The target is a bacterial endonuclease.

Target sequence: MYLYIVQSQKDFSFYIGTTERLMERLKEHNKGLSTFTRTKRPWILVYCEWYRSKTDCLKRERQLKKHKMGWRKIKERIKNSIMRG

Starting nanobody, numbered sequentially along the chain: QVKLQESGGGLVQPGESLTLSCAVSVRVSSLLSSGWYRQAPGKQREMVASILFDGVTFYLDSVKGRFTVSRDNTKNTVKLQMNSLKPEDTAIYYCNAALRERRRVYFYWGQGTQVTVSS

Every structure and every change in binding described here is a computed prediction, unconfirmed by measurement.

## Design 1: D54Q+F58Y+A98L

Probably, D54Q+F58Y+A98L leaves the binder binding the target far less tightly than the starting nanobody, our first reference. There, CDR2 residue Asp54 lies against target Lys27, and Phe58 against target Asn30, Arg41 and Pro42. Ala98, in CDR3, only grazes target Ile44. The variant cannot be placed reliably, and no single edit can be blamed.

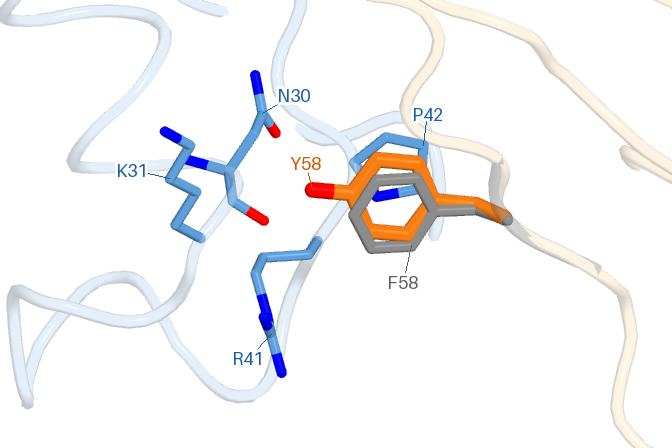
F58Y laid onto the earlier design's pose near target Asn30, Lys31, Arg41 and Pro42, with the old side chain gray, the new one orange and target residues blue. Each close-up shows one of several predicted models, with close polar atoms joined by dashes; the text follows the consensus of the predictions, so the two can differ.

## Design 2: F58L

Tried F58L; binding to the target drops sharply, per model. No dependable pose emerges. Leucine is hydrophobic but lacks the flat ring of phenylalanine, which may be what fits against target Asn30, Arg41 and Pro42.

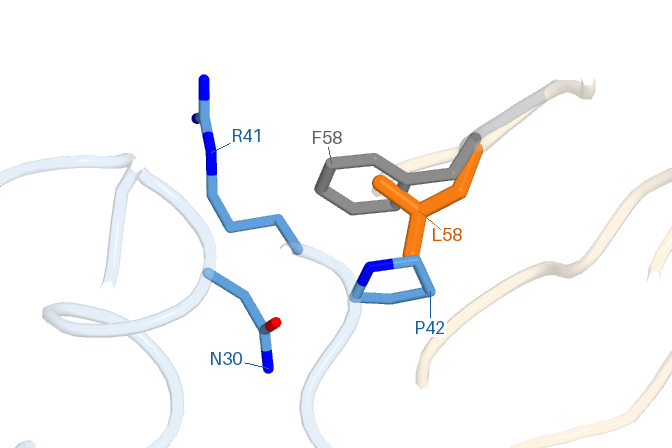
F58L laid onto the earlier design's pose, with target Asn30, Arg41 and Pro42.

## Design 3: S33Y+L52F+F107H

S33Y+L52F+F107H appears beneficial to binding. In CDR1, Tyr33 rests on target Ile44, which serine hardly reached. In CDR2, Phe52 extends leucine's contact with target Asn30 to Pro42, Trp43 and Ile44. In CDR3, His107 keeps target Ser81, gives up phenylalanine's contacts with Gln9, Ile44 and Met83, and hydrogen-bonds to the Leu45 backbone.

Elsewhere, binder Leu32 reaches target Met23, binder Arg45 meets target Met83, and binder Gln44 hydrogen-bonds to the target Gly85 backbone, while binder Val105 loses its backbone hydrogen bond to target Ser81. Broader aromatic coverage and the histidine's bond could both help, but their shares are unknown. All three edits carry forward into the new reference.

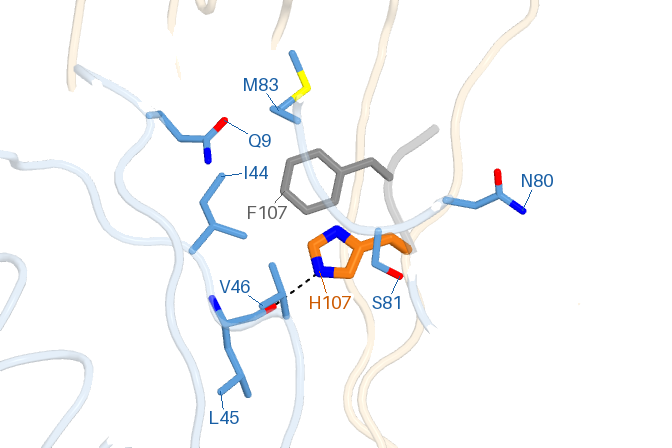
F107H with target Gln9, Ile44, Leu45, Val46, Asn80, Ser81 and Met83.

## Design 4: R103V

Taken on its own, R103V appears to be binding-neutral. The reference's Arg103, in CDR3, leans on target Trp50, whereas valine only brushes Tyr2, Cys48 and Trp50. Neither the charge nor the length of arginine seems essential. The reference stays.

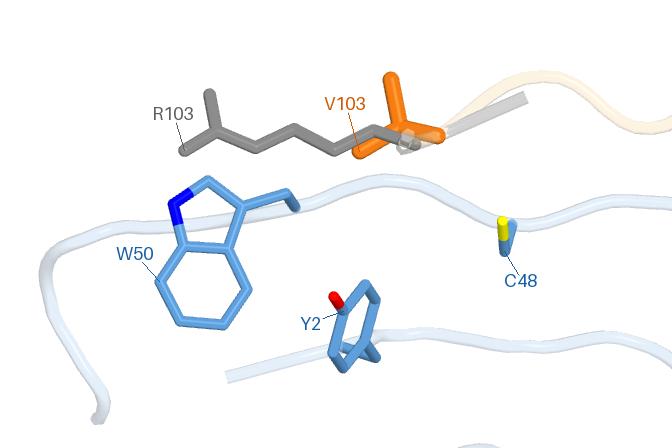
R103V with target Tyr2, Cys48 and Trp50.

## Design 5: Y33T+F52D+V56T

Probably, Y33T+F52D+V56T leaves the binder binding much less tightly. Its position on the target becomes uncertain. The edits remove both rings covering target Ile44 and introduce a charge where binder Phe52 met a largely nonpolar surface, either of which could be costly. Val56, in CDR2, scarcely touched target Lys31, though its edit cannot be excluded as a cause.

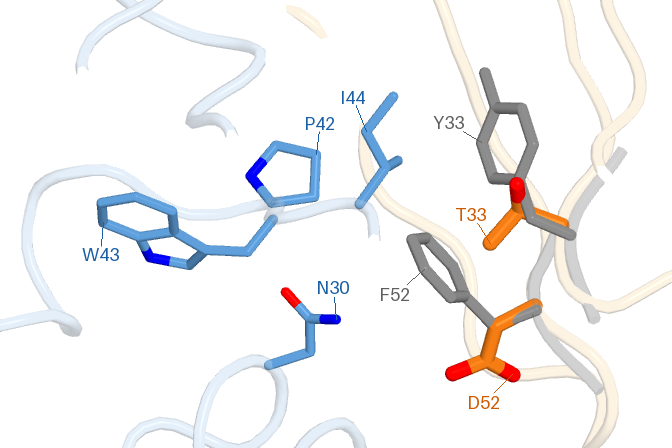
F52D and Y33T with target Asn30, Pro42, Trp43 and Ile44.

## Design 6: F58Y

Tried F58Y alone; binding drops, per model. Tyrosine retains target Asn30 and Pro42 and adds a hydrogen bond to the Asn30 backbone. However, it loses target Arg41, and binder Phe52 loses target Trp43. The hydroxyl may shift the ring from its best position, so a new hydrogen bond need not be a net gain.

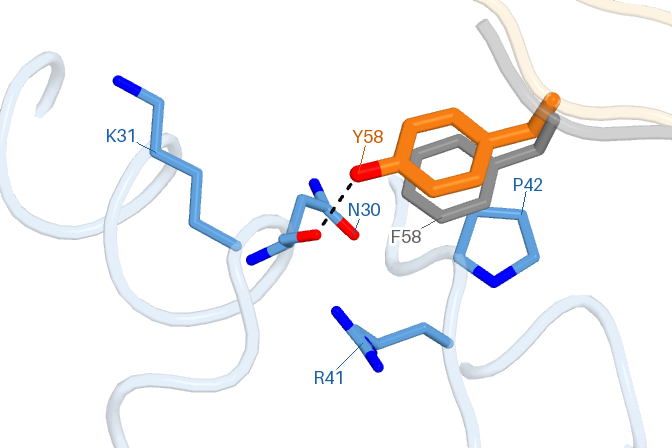
F58Y with target Asn30, Lys31, Arg41 and Pro42.

## Design 7: R100I

R100I appears beneficial to binding. Arg100, in CDR3, hydrogen-bonded to target Tyr2 and touched Leu22. Isoleucine gives up that bond, keeps Leu22 and adds target Leu45, while binder Phe52 slips off target Trp43. A branched hydrocarbon plausibly suits these leucines better than a charged group that is costly to strip of water. Ile100 joins the reference.

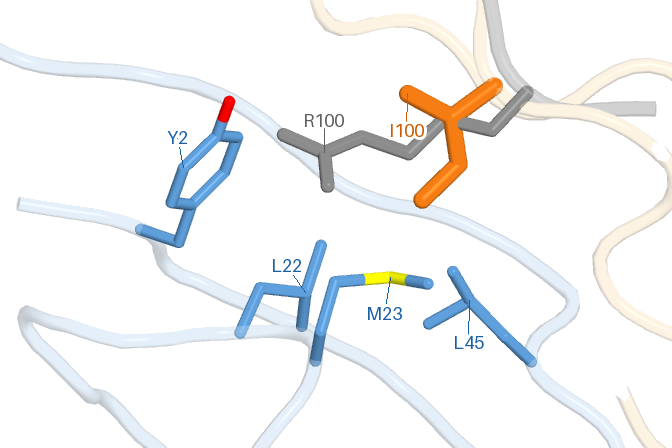
R100I with target Tyr2, Leu22, Met23 and Leu45.

## Design 8: R103G

Taken on its own, R103G appears to disfavor binding. Arginine now lies against target Tyr2 and Trp50, and glycine keeps only faint contact with Tyr2 and Cys48. Since valine was tolerated with little contact, lost packing is an incomplete explanation. Glycine may also make CDR3 too flexible.

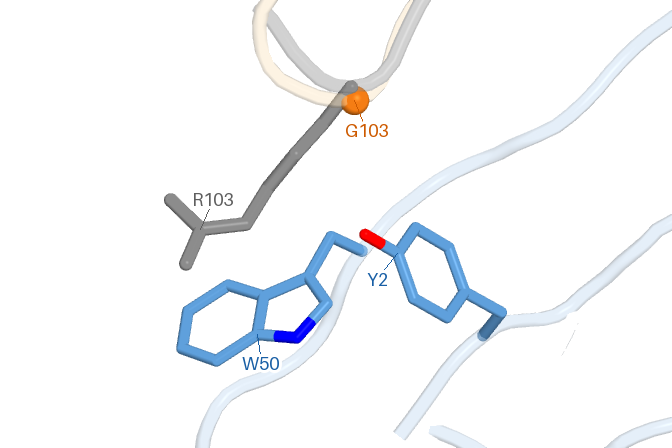
R103G with target Tyr2 and Trp50.

## Design 9: V105T

Probably, V105T leaves the binder binding far less tightly. Val105, in CDR3, sits on the target strand formed by Leu45, Val46 and Tyr47, and the variant has no trustworthy pose. Threonine has nearly valine's shape but trades a methyl for a hydroxyl, suggesting that this hydrophobic site tolerates polarity poorly.

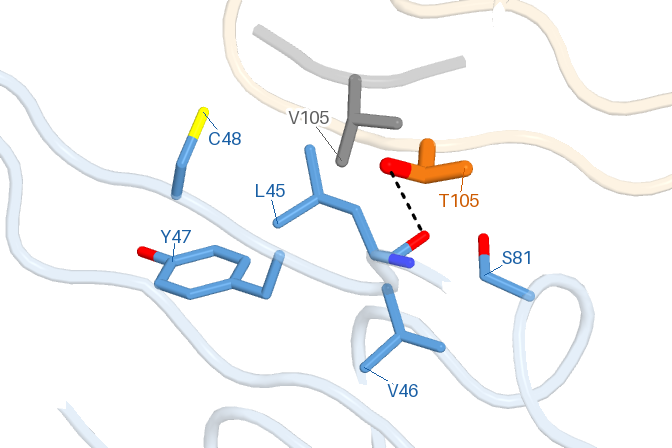
V105T with target Leu45, Val46, Tyr47, Cys48 and Ser81.

## Design 10: F58A

Tried F58A; binding drops steeply, per model. The binder no longer docks convincingly. A methyl group presumably cannot span target Asn30, Arg41 and Pro42, which fits the idea that this site wants a phenyl ring.

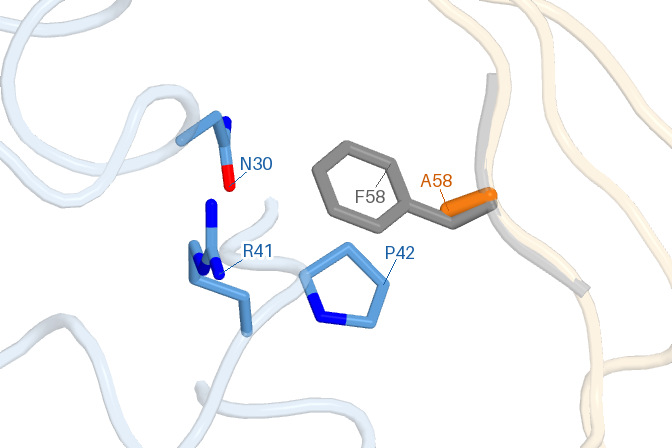
F58A laid onto the earlier design's pose, with target Asn30, Arg41 and Pro42.

## Design 11: D54N

D54N appears strongly detrimental to binding. Aspartate lies against target Lys27, while asparagine makes only glancing contact. The two are similar in size, so the likely loss is attraction between the negative carboxylate and the positive lysine, although no salt bridge is modelled.

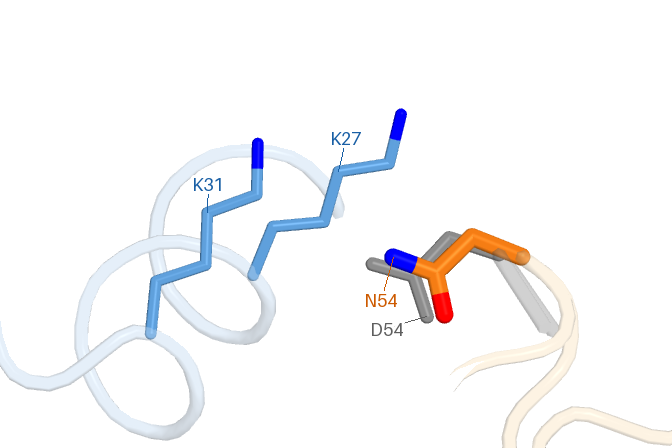
D54N with target Lys27 and Lys31.

## Design 12: Y33S+V105L+H107F

Taken as a set, Y33S+V105L+H107F appears to disfavor binding heavily. Two of these edits restore starting residues. Ser33 lets go of target Ile44, and Phe107 touches target Val46 and Ser81 without histidine's bond to the Leu45 backbone. Leu105 keeps valine's partners.

Binder Leu32 also loses target Leu26, and in the framework Tyr37 loses its hydrogen bond to target Gln9 and Arg45 its contact with target Met83. The interface seems to loosen widely, with no one edit isolated as the cause.

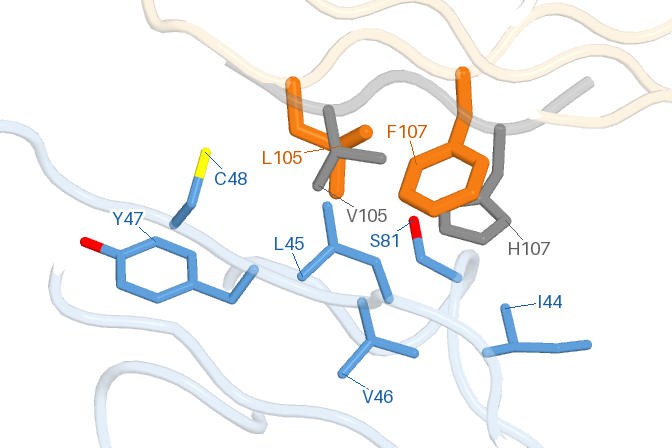
V105L and H107F with target Ile44, Leu45, Val46, Tyr47, Cys48 and Ser81.

## Design 13: D54G+F58L+R104G

Probably, D54G+F58L+R104G leaves the binder binding much less tightly. No reliable complex is obtained. The binder loses the charge beside target Lys27 and the ring beside target Pro42, and each loss was unfavorable separately. Arg104, in CDR3, only skimmed target Cys48, but two new glycines could also loosen the loops.

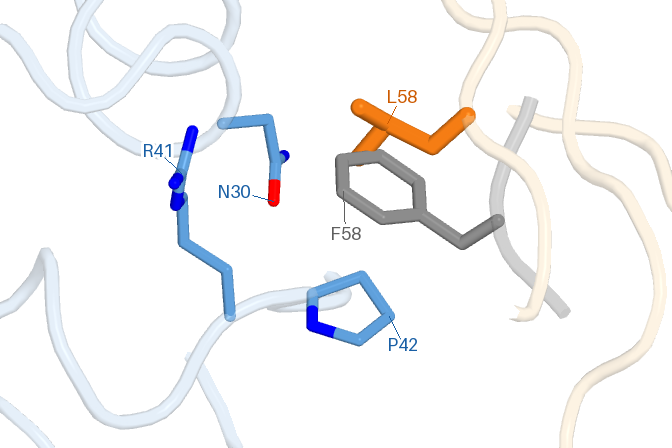
F58L with target Asn30, Arg41 and Pro42.

## Design 14: L32Y

Tried L32Y; binding rises, per model. Leu32, in CDR1, touched target Met23, Leu26 and Leu45. Tyrosine keeps both leucines and adds a hydrogen bond to the Leu45 backbone. Binder Ile100 takes over target Met23, while binder Phe52 leaves target Asn30. The benefit likely comes from pairing a backbone polar group while preserving hydrophobic cover. This design becomes the reference.

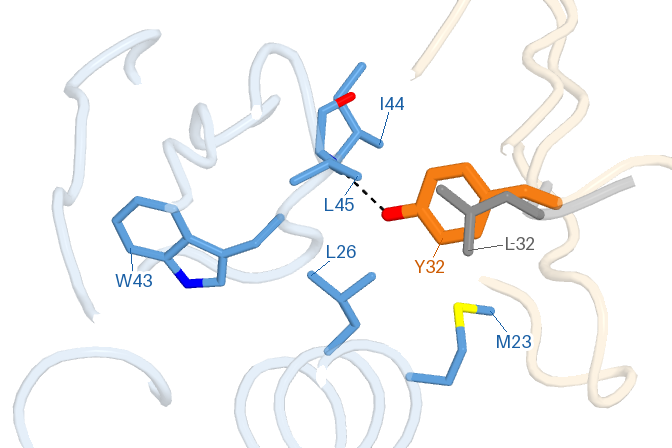
L32Y with target Met23, Leu26, Trp43, Ile44 and Leu45.

## Design 15: Y32W+Y33L+I100M

Y32W+Y33L+I100M appears severely detrimental to binding. The variant's pose is too uncertain to interpret. All three binder positions cover the adjoining target residues Met23, Leu26, Ile44 and Leu45. The replacements remain hydrophobic, so altered shape or loss of the Tyr32 hydroxyl may be responsible, but their effects cannot be separated.

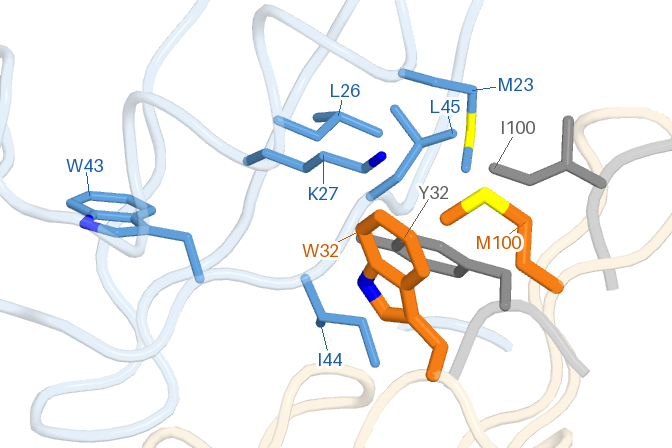
Y32W and I100M with target Met23, Leu26, Lys27, Trp43, Ile44 and Leu45.

## Design 16: F58L

Taken on its own, F58L appears to disfavor binding on the current reference too, though less drastically than in Design 2. Leucine keeps target Asn30, Arg41 and Pro42, and binder Phe52 regains Asn30, so the contacts do not explain the decline. Perhaps the accumulated edits now hold the pose while leucine still fits less closely than the ring.

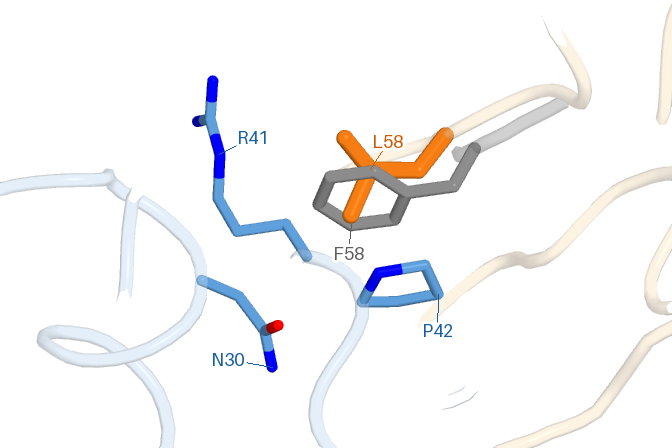
F58L with target Asn30, Arg41 and Pro42.

## Design 17: Y33H+I100F+R104E

Probably, Y33H+I100F+R104E leaves the binder binding far less tightly. His33 still meets target Ile44, and Phe100 adds target Leu22 to Met23 and Leu45. Glu104 loses only arginine's marginal contact with target Cys48. These small shifts do not account for so large a drop. Greater polarity at 33, bulk at 100 and charge reversal at 104 all remain candidates.

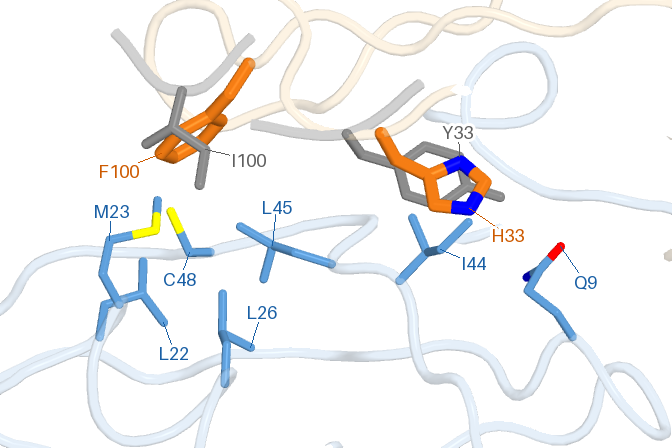
I100F and Y33H with target Gln9, Leu22, Met23, Leu26, Ile44, Leu45 and Cys48.

## Design 18: H107Q

Tried H107Q; binding drops, per model. Histidine touches target Ile44 and Ser81 and hydrogen-bonds to the Leu45 backbone. Glutamine stays with Ser81 and bonds to that residue's backbone instead. Binder Tyr32 gains target Met23 and Ile44, but binder Val105 loses target Tyr47. A compact polar ring seems better able to anchor CDR3 to the strand than a flexible amide.

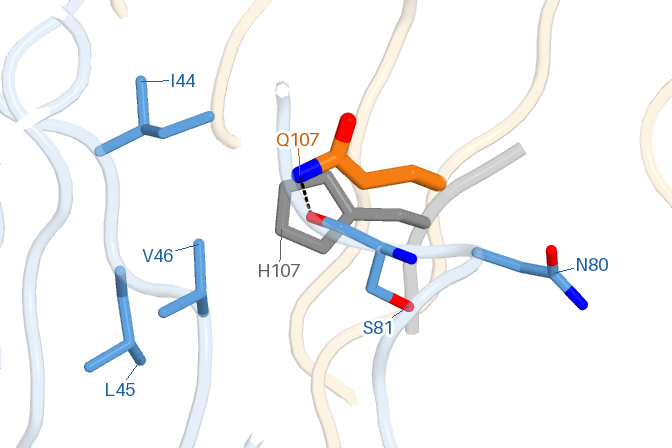
H107Q with target Ile44, Leu45, Val46, Asn80 and Ser81.

## Design 19: Y33F+S50T+R103K

Y33F+S50T+R103K appears inconsequential for binding. Phe33 covers target Ile44 as tyrosine did, Thr50 in CDR2 remains at the fringe of target Pro42, and Lys103 keeps target Tyr2 and Trp50. Unless the effects cancel, the hydroxyl of binder Tyr33 is dispensable. The reference is retained.

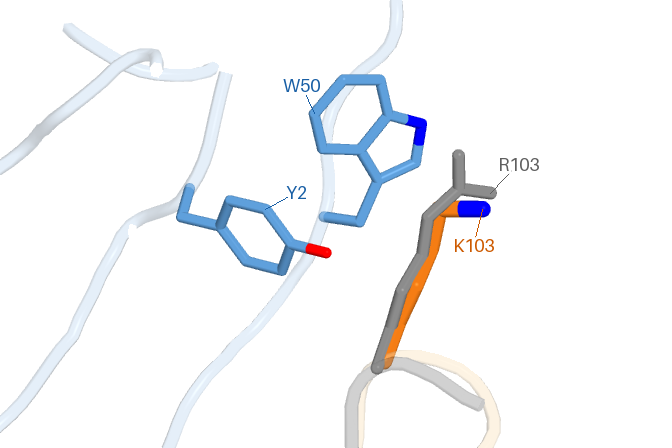
R103K with target Tyr2 and Trp50.

## What the target wants from a binder

The best design overall is Design 14, which carries L32Y+S33Y+L52F+R100I+F107H. It is predicted to bind far more tightly than the starting nanobody, with a confidently modelled interface.

Final sequence: QVKLQESGGGLVQPGESLTLSCAVSVRVSSLYYSGWYRQAPGKQREMVASIFFDGVTFYLDSVKGRFTVSRDNTKNTVKLQMNSLKPEDTAIYYCNAALIERRRVYHYWGQGTQVTVSS

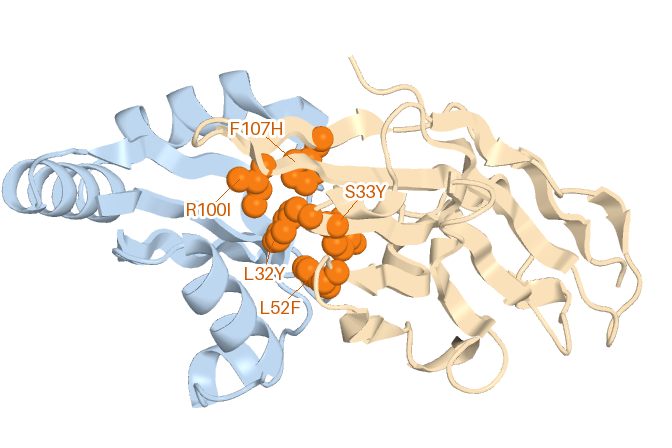
The final complex, with the target pale blue, the binder pale orange and the side chains that differ from the start as orange spheres.

The predictions favor hydrophobic cover over the target strand from Trp43 to Tyr47, secured by hydrogen bonds from binder Tyr32 and His107 to the target Leu45 backbone. Around these, they favor a nonpolar side chain at binder position 105, as in valine, and isoleucine at 100 against target Met23 and Leu45. Tyrosine or phenylalanine at 33 and phenylalanine at 52 cover target Ile44, although their support comes only from combined edits.

In CDR2, the predictions favor Phe58 against target Asn30, Arg41 and Pro42, and a negative charge at 54 beside target Lys27. Binder Phe53 contacts target Met23 and Lys27, and framework residues Tyr37, Arg45, Met47 and Trp109 together engage target Gln9, Pro42, Asn80 and Met83, but none of these was varied. Binder position 103 is permissive, accepting valine and apparently lysine.

The edits to avoid, by these predictions, are threonine at 105, asparagine at 54, glycine at 103, glutamine at 107, and tyrosine, leucine or alanine at 58. An added hydrogen bond looks worthwhile when the surrounding packing survives, as with binder Tyr32, and is no guarantee of a gain, as binder Tyr58 illustrates.